# Shaping an antibody against a bacterial metal-binding protein

The starting design is an antibody Fv whose heavy chain (HC) loops rest on a helix of the target, a bacterial metal-binding protein, while its light chain (LC) reaches the surface alongside. Every complex here is a computed model, and every outcome a prediction rather than a measurement.

Target: MTSIHGHEVLTMMLSNGQSWTIDRLVAAIDEKFGREARFHTCSQEGMTARELVDFLAARGKFIPVEEGFVTHKSKICNH

Starting design: VH: QVQLKESGPGLVAPSQSLSITCTVSGFSLTDRAVHWVRQPPGKGLEWLGIIWPAGLTLYDSALMSRLSISKDNSKSQVFLKMNSLQSTDTAMYYCASPPGFGSTNLPYWGQGTLVTVSA VL: DVLMTQTPLSLPVSLGDQASISCRSSQILLDSSGYLFFEWYLQKPGQSPKLLIYKVSNRFSGVPDRFSGSGSGTDFTLKISGVEAEDLGVYYCFQSLDLTYTFGGGTQLEIK

A model of the two together, with the target as the first chain:
């Protein structure tokens, strides 16, 4: 079973060019990676999509905008 | 309209545990984080911790061994627990929330609840 | 941890004065995307804190334009032009950069 790195979710967010809500982001993650997928970062593993979203927010990977949040390319590959 | 309200025990003996409930309305706990902040009488604001929508928590490093934050999404309640109370834990305790996910500013605060730890 | 140092501790003023409150952080609060993780809060006696300024210089809804925030890097300032009685209380700076959350020690704005 291959775990998916949180970088791939950040990359997906950038490729669409839109702002996100938690529900829309989780739905997009589920569609791209499957509902049973698990996620990891350098310091955390075994996360569900919703847990990953919390963790990325906690790490400052999201930027609040008027109707949701976005990310930025500088948030990727910056261990 | 967004509202938060803290409910706590008032008076607590030293060495006992504190439990405070924050009841929120106007947003779902699955959409926004909730912060806890305290203020000892006559002193400044001290950030205590945060719980995110999926349940991730972070605590002040000096207090993390004594703090626990949890929630019940269906009841719109966030819980703060603190063990091994000392008189220095006497404070007004607040919960606060950002305007949305990913935001870190805190426009919404409860009225606070005073907890007194009697010597 | 990020240390937030406010000066002065107490600022006595006459009504109508201009007031200036400083906050210095122990590290830069601008992230790689240009977001500024810095706010000002006012706590009036007997009340909960209220957000005044976010992102260094943005006034929150309903905050009078006599309040202005500025700064960059590690040095931040709140200015109040023409202090009114309703402005009296304790001002706190706050930072939320990268898993850290720190209030400054507070500055009491009070009548001479």
């Amino acid at each position: 079973m291959t775990s998916i790195h949180g970088h791939e979710v950040l990359t997906m967010m950038l490729s669409n060019g839109q702002s996100w809500t938690i529900d829309r982001l989780v739905a997009a993650i589920d569609e791209k990676f499957g509902r049973e997928a698990r996620f990891h970062t350098c310091s955390q593993e075994g996360m569900t999509a919703r847990e990953l979203v919390d963790f990325l927010a906690a790490r400052g990977k999201f930027i609040p905008v008027e109707e949701g949040f976005v990310t930025h390319k500088s948030k990727i590959c910056n261990h | 309209q967004v509202q938060l309200k803290e409910s706590g025990p008032g008076l607590v003996a030293p060495s006992q545990s504190l439990s405070i409930t924050c009841t929120v309305s106007g947003f779902s706990l699955t959409d926004r984080a909730v912060h806890w902040v305290r203020q000892p009488p006559g002193k400044g604001l001290e950030w205590l911790g945060i719980i995110w929508p999926a349940g991730l928590t972070l605590y002040d490093s000096a207090l993390m061994s004594r703090l626990s934050i949890s929630k019940d999404n269906s009841k719109s309640q966030v819980f703060l627990k603190m063990n091994s109370l000392q008189s220095t834990d006497t404070a007004m305790y607040y919960c606060a929330s950002p305007p949305g996910f990913g935001s870190t500013n805190l426009p919404y605060w409860g009225q606070g609840t005073l907890v007194t730890v009697s010597a | 941890d990020v240390l937030m140092t406010q000066t002065p501790l107490s600022l006595p003023v006459s009504l109508g004065d201009q007031a200036s409150i400083s906050c210095r952080s122990s590290q830069i609060l601008l992230d790689s995307s240009g977001y500024l993780f810095f706010e000002w809060y006012l706590q009036k006696p007997g009340q909960s804190p209220k957000l005044l300024i976010y992102k260094v210089s943005n006034r929150f809804s309903g905050v009078p334009d006599r309040f202005s925030g500025s700064g960059s890097g590690t040095d931040f300032t709140l200015k109040i032009s023409g202090v009114e009685a309703e402005d009296l209380g304790v001002y706190y700076c706050f930072q939320s950069l990268d898993l850290t959350y720190t209030f400054g020690g507070g500055t009491q704005l009070e009548i001479k």

Numbering runs sequentially along each chain. The backbone of HC residues 54 to 56 hydrogen-bonds to target D54, and HC F101 lies against target I22, V53, A57, F62 and F69. LC L99 touches target A58 and R59, while LC D31 pairs with target K75.

## 1. What does LC L99M do in CDR-L3?

Predicted binding is improved, and this becomes the running best. Methionine keeps leucine's packing on target A58 and R59 and adds a backbone-to-backbone hydrogen bond with A58. LC D98 gains a salt bridge to R59, so the flexible side chain may let the loop settle closer.

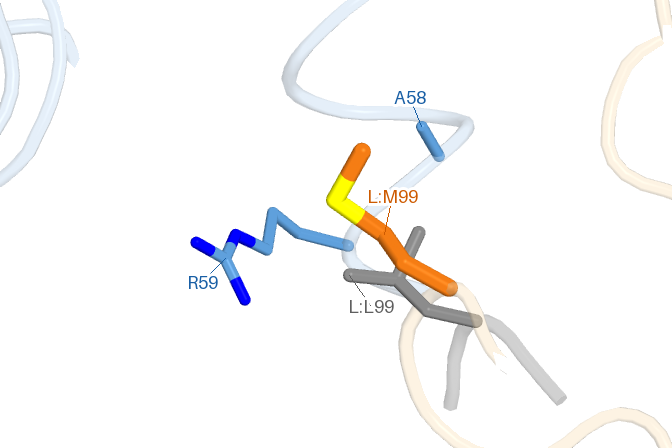
LC L99M by target A58 and R59, with the old side chain gray, the new orange and target residues blue. Here and below, any dashes link polar atoms that lie close in one sampled model; the text follows the consensus of the predictions, so the two can differ.

## 2. How does HC G102F fare in CDR-H3?

It comes out far behind in the prediction. Glycine only grazes target F62 and P64, and phenylalanine yields no reliable pose. The ring may be hard to accommodate with the surrounding residues as they stand.

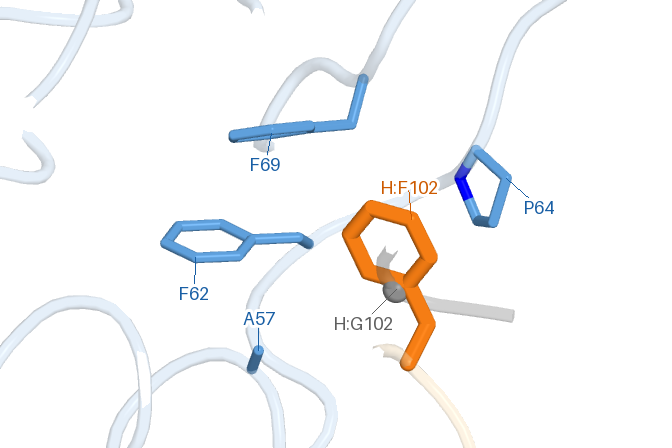
HC G102F near target A57, F62, P64 and F69.

## 3. What about LC S33D with LC L97M?

The modelled interface improves, and both changes carry forward. In CDR-L1, aspartate turns serine's hydrogen bond with target K75 into a salt bridge and packs on target I63 and H72. Position 97, in CDR-L3, makes no lasting contact either way. Charge pairing is a plausible cause, but neither change is isolated.

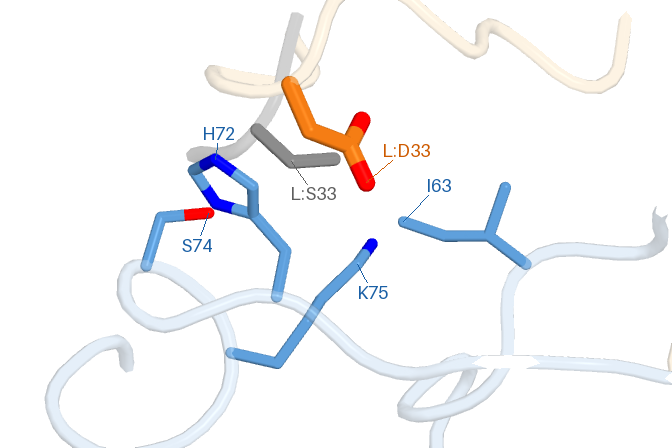
LC S33D with target I63, H72, S74 and K75.

## 4. What follows from HC W52F in CDR-H2?

This is expected to reduce affinity sharply. The smaller ring still lies on target D54 and A58, but the pose shifts and HC G55 loses its backbone hydrogen bond to D54. Tryptophan's bulk may be holding this arrangement in place.

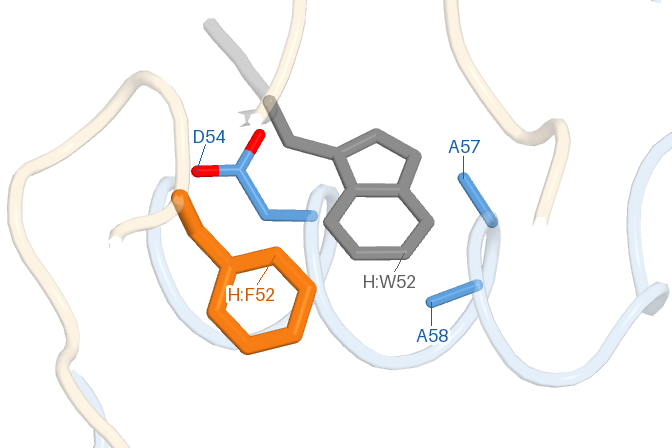
HC W52F beside target D54, A57 and A58.

## 5. And HC S103D in CDR-H3?

Predicted binding is greatly reduced. Aspartate touches target P64 as serine did, but LC Y35 and F37 lose their packing on that proline. A charge with no partner probably suits this nonpolar spot poorly.

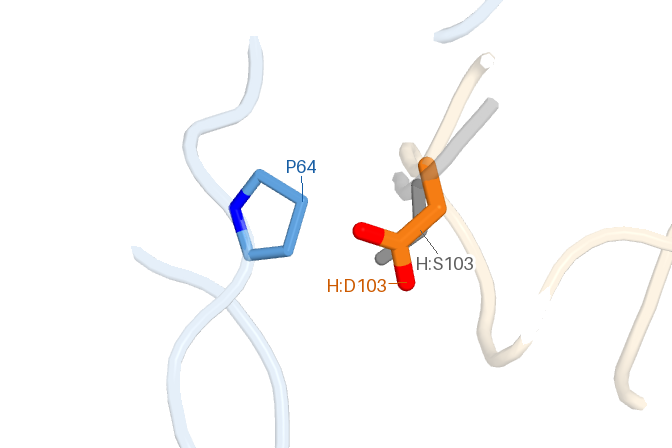
HC S103D next to target P64.

## 6. How do HC A54L and LC M99T fare together?

The modelled interface deteriorates badly. In CDR-H2, leucine extends alanine's packing on target R50 and D54 to I22 and V53. The short threonine, however, merely brushes target A58 and R59 and lacks methionine's backbone hydrogen bond.

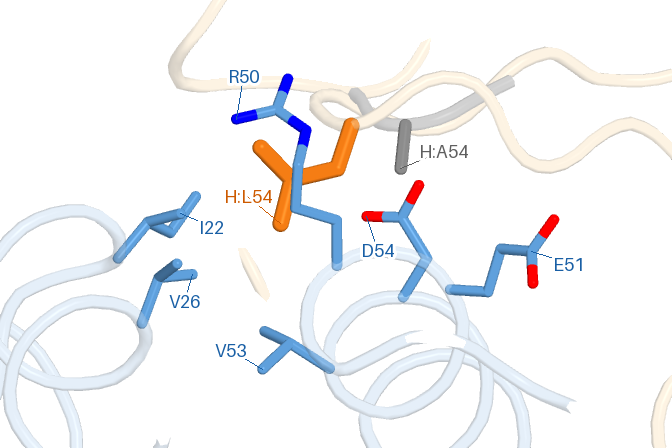
HC A54L among target I22, V26, R50, E51, V53 and D54.

## 7. What does HC A54L do alone?

Predicted binding is essentially unchanged, so the running best stands. Leucine again reaches target I22 and V53, perhaps offset by HC S103 and LC Y35 leaving target P64. The comparison points to LC M99T as the liability in trial 6.

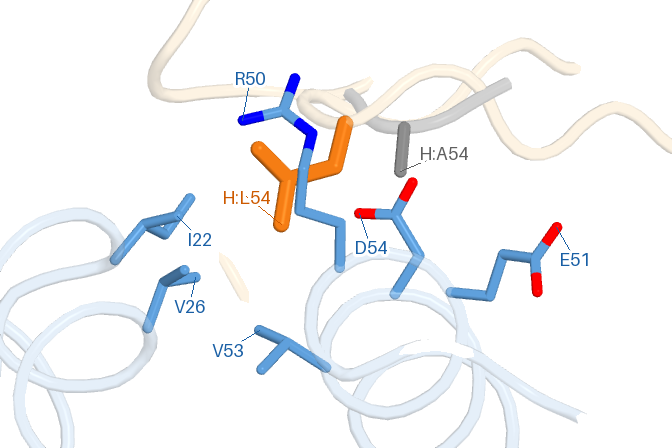
HC A54L with target I22, V26, R50, E51, V53 and D54.

## 8. What if HC W52F, A54L and G102F join LC M99T?

The combination comes out ahead in the prediction and becomes the running best. The pose shifts. HC F102 now packs on target A57, F62, P64 and F69, taking over F62 from HC F101. HC L54 reaches target I22 and V53, HC F52 stays on D54 and A58, and LC T99 moves to target S43 and F55.

None of these changes helped earlier. They appear to depend on each other in the new pose, so the credit belongs to the set.

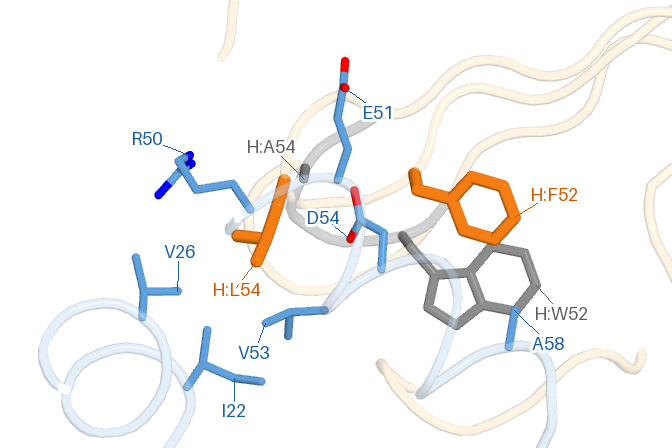
HC A54L and W52F with target I22, V26, R50, E51, V53, D54 and A58.

## 9. How does CDR-H2 respond to HC P53R?

The design falls far behind in the prediction, with no dependable pose. Proline has little contact with target D54, so its value may lie in shaping the loop, which a long, flexible arginine would do poorly.

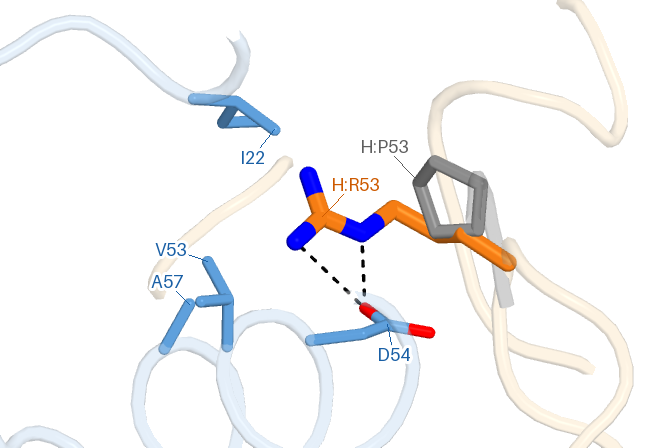
HC P53R near target I22, V53, D54 and A57.

## 10. What happens with the isomer, HC L54I?

Predicted binding drops steeply. Isoleucine leaves target I22 and V53 and touches E51, while HC G55 and L56 lose their backbone hydrogen bonds to target D54. Branching next to the backbone may distort the loop.

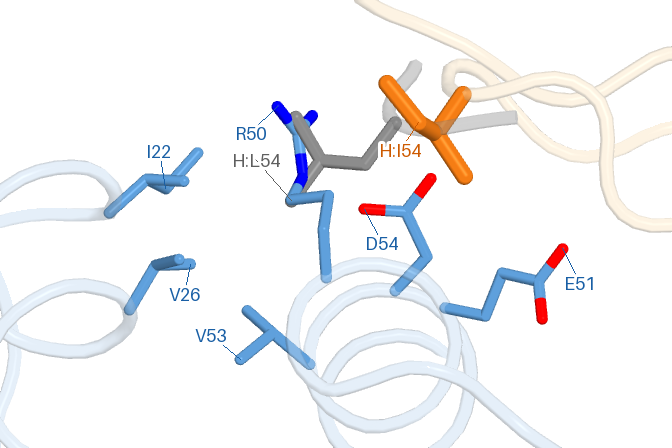
HC L54I among target I22, V26, R50, E51, V53 and D54.

## 11. What of HC L54G with HC L56F?

A large loss of affinity is expected. Glycine keeps its backbone hydrogen bond to target D54 but surrenders leucine's packing. Phenylalanine reaches target Q44 yet leaves D54 and F55, and positions 55 and 56 no longer hydrogen-bond to D54. Either change could be responsible.

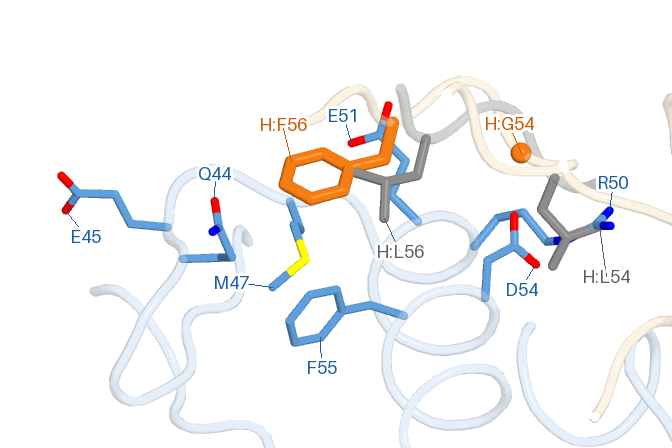
HC L56F and L54G with target Q44, E45, M47, R50, E51, D54 and F55.

## 12. Where does LC D33N lead?

The prediction stays about level, and aspartate is retained. Neutral asparagine gives up the salt bridge to target K75 and only skims S74 and K75. That charge pair apparently contributes little in this pose.

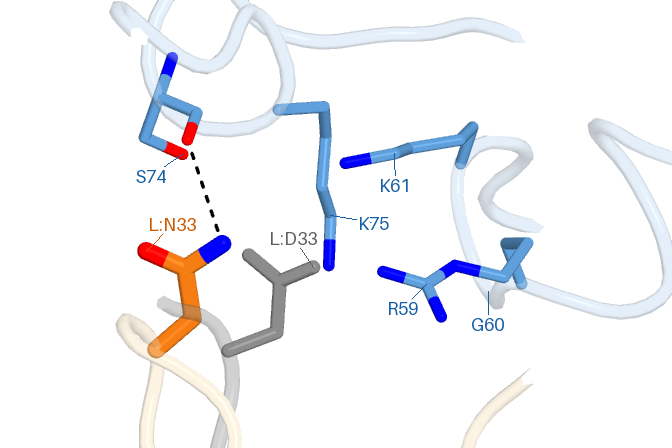
LC D33N near target R59, G60, K61, S74 and K75.

## 13. How do HC L54F and HC L58V fare in CDR-H2?

The modelled interface deteriorates markedly. Phenylalanine keeps target I22, R50 and D54 but misses V53, while valine, like leucine, scarcely reaches target Q44. The rigid ring is the likelier cause, though the contacts explain little of so large a drop.

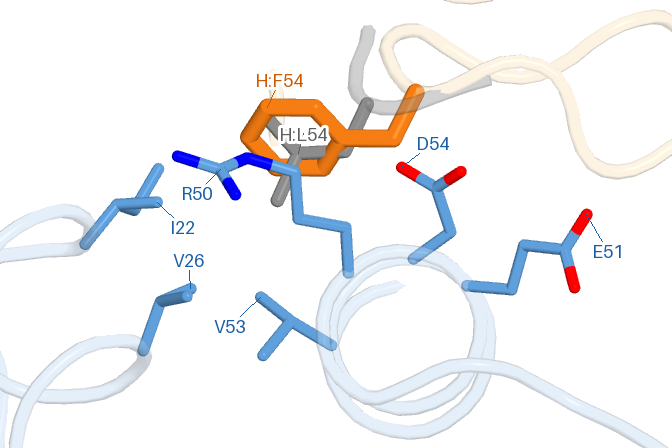
HC L54F among target I22, V26, R50, E51, V53 and D54.

## 14. What do LC D98S and LC T99G do?

Predicted binding holds roughly steady, and neither is adopted. Serine loses aspartate's hydrogen bond to target S43, and glycine loses threonine's packing on S43 and F55. These CDR-L3 contacts now seem dispensable.

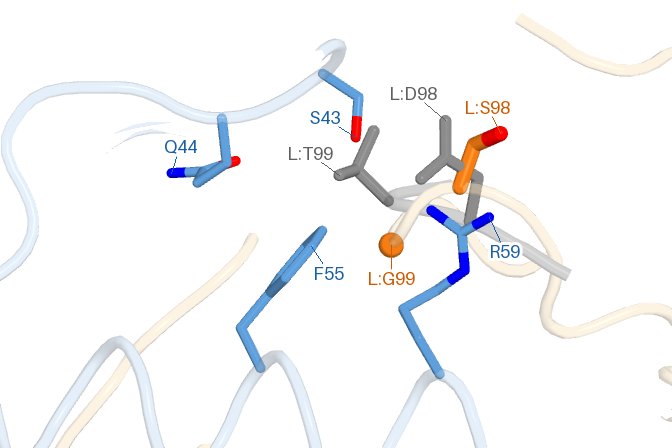
LC D98S and T99G with target S43, Q44, F55 and R59.

## 15. What comes of HC F52M, L54I and F102V with LC Y101F?

Predicted binding is heavily reduced. As the pose shifts, HC M52 adds target F55 and LC F101, in CDR-L3, gains target R59, but HC V102 loses target A57. HC I54 again misses I22 and V53, and the same neighboring hydrogen bonds to target D54 vanish. Trial 10 suggests isoleucine alone could explain this.

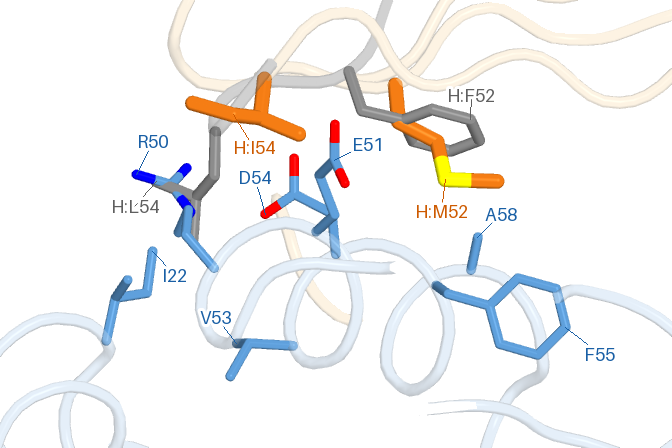
HC L54I and F52M with target I22, R50, E51, V53, D54, F55 and A58.

## 16. And HC L54K?

This is expected to reduce affinity severely, and no convincing pose emerges. Although target D54 is acidic, lysine would bring charge to the nonpolar I22 and V53, close to the positive R50, which plausibly explains the loss.

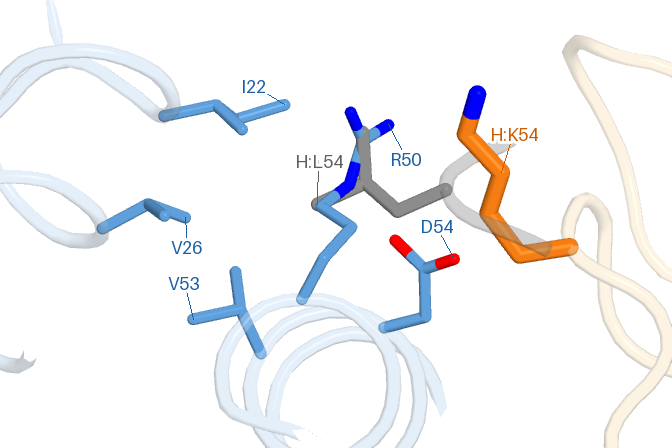
HC L54K near target I22, V26, R50, V53 and D54.

## 17. What does HC L58F bring?

Predicted binding barely moves, so leucine stays. Where leucine grazed target Q44, the ring packs on target F55, but LC T99 loses that same partner. One contact seems simply to replace another.

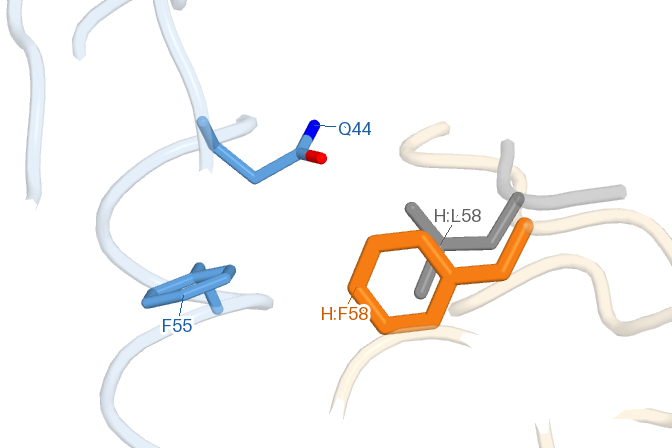
HC L58F with target Q44 and F55.

## 18. What about restoring HC F102G and LC D33S?

The pair comes out behind in the prediction. Glycine abandons the ring's packing on target F62, P64 and F69, while serine touches target K75 without a salt bridge. Since removing that charge mattered little in trial 12, the missing ring is the likelier cause.

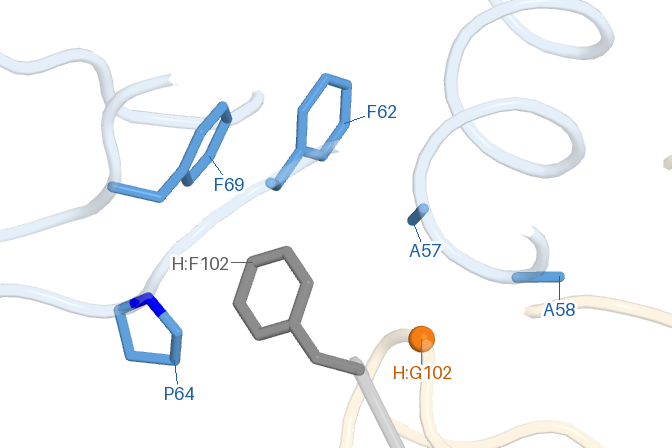
HC F102G with target A57, A58, F62, P64 and F69.

## The overall best

The design from trial 8 finishes far ahead of the start in the prediction, with a confidently modelled interface. It carries HC W52F, A54L and G102F, and LC S33D, L97M and L99T.

Final design: VH: QVQLKESGPGLVAPSQSLSITCTVSGFSLTDRAVHWVRQPPGKGLEWLGIIFPLGLTLYDSALMSRLSISKDNSKSQVFLKMNSLQSTDTAMYYCASPPGFFSTNLPYWGQGTLVTVSA VL: DVLMTQTPLSLPVSLGDQASISCRSSQILLDSDGYLFFEWYLQKPGQSPKLLIYKVSNRFSGVPDRFSGSGSGTDFTLKISGVEAEDLGVYYCFQSMDTTYTFGGGTQLEIK

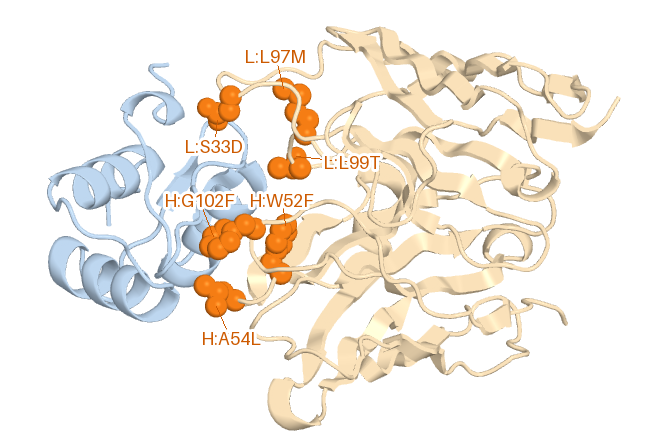
The final complex, with the target pale blue, the binder pale orange and changed side chains as orange spheres.

## What this target wants

The predictions favor a CDR-H2 whose backbone at HC 54 to 56 hydrogen-bonds to target D54. In the final pose, that goes with proline at HC 53, leucine at HC 54 reaching target I22 and V53, and leucine at HC 56 against target M47 and F55.

They also favor aromatic cover for the target's nonpolar surface: HC F101 on I22 and A57, HC F102 on A57, F62, P64 and F69, and HC F52 on D54 and A58. Introduce HC F52 and F102 together with HC L54 and LC T99, since either ring alone fares badly in the models. LC 33, 98 and 99 and HC 58 then look more tolerant.

The predictions argue against arginine at HC 53, isoleucine or lysine at HC 54, aspartate at HC 103, and changes that pull the CDR-H2 backbone away from target D54.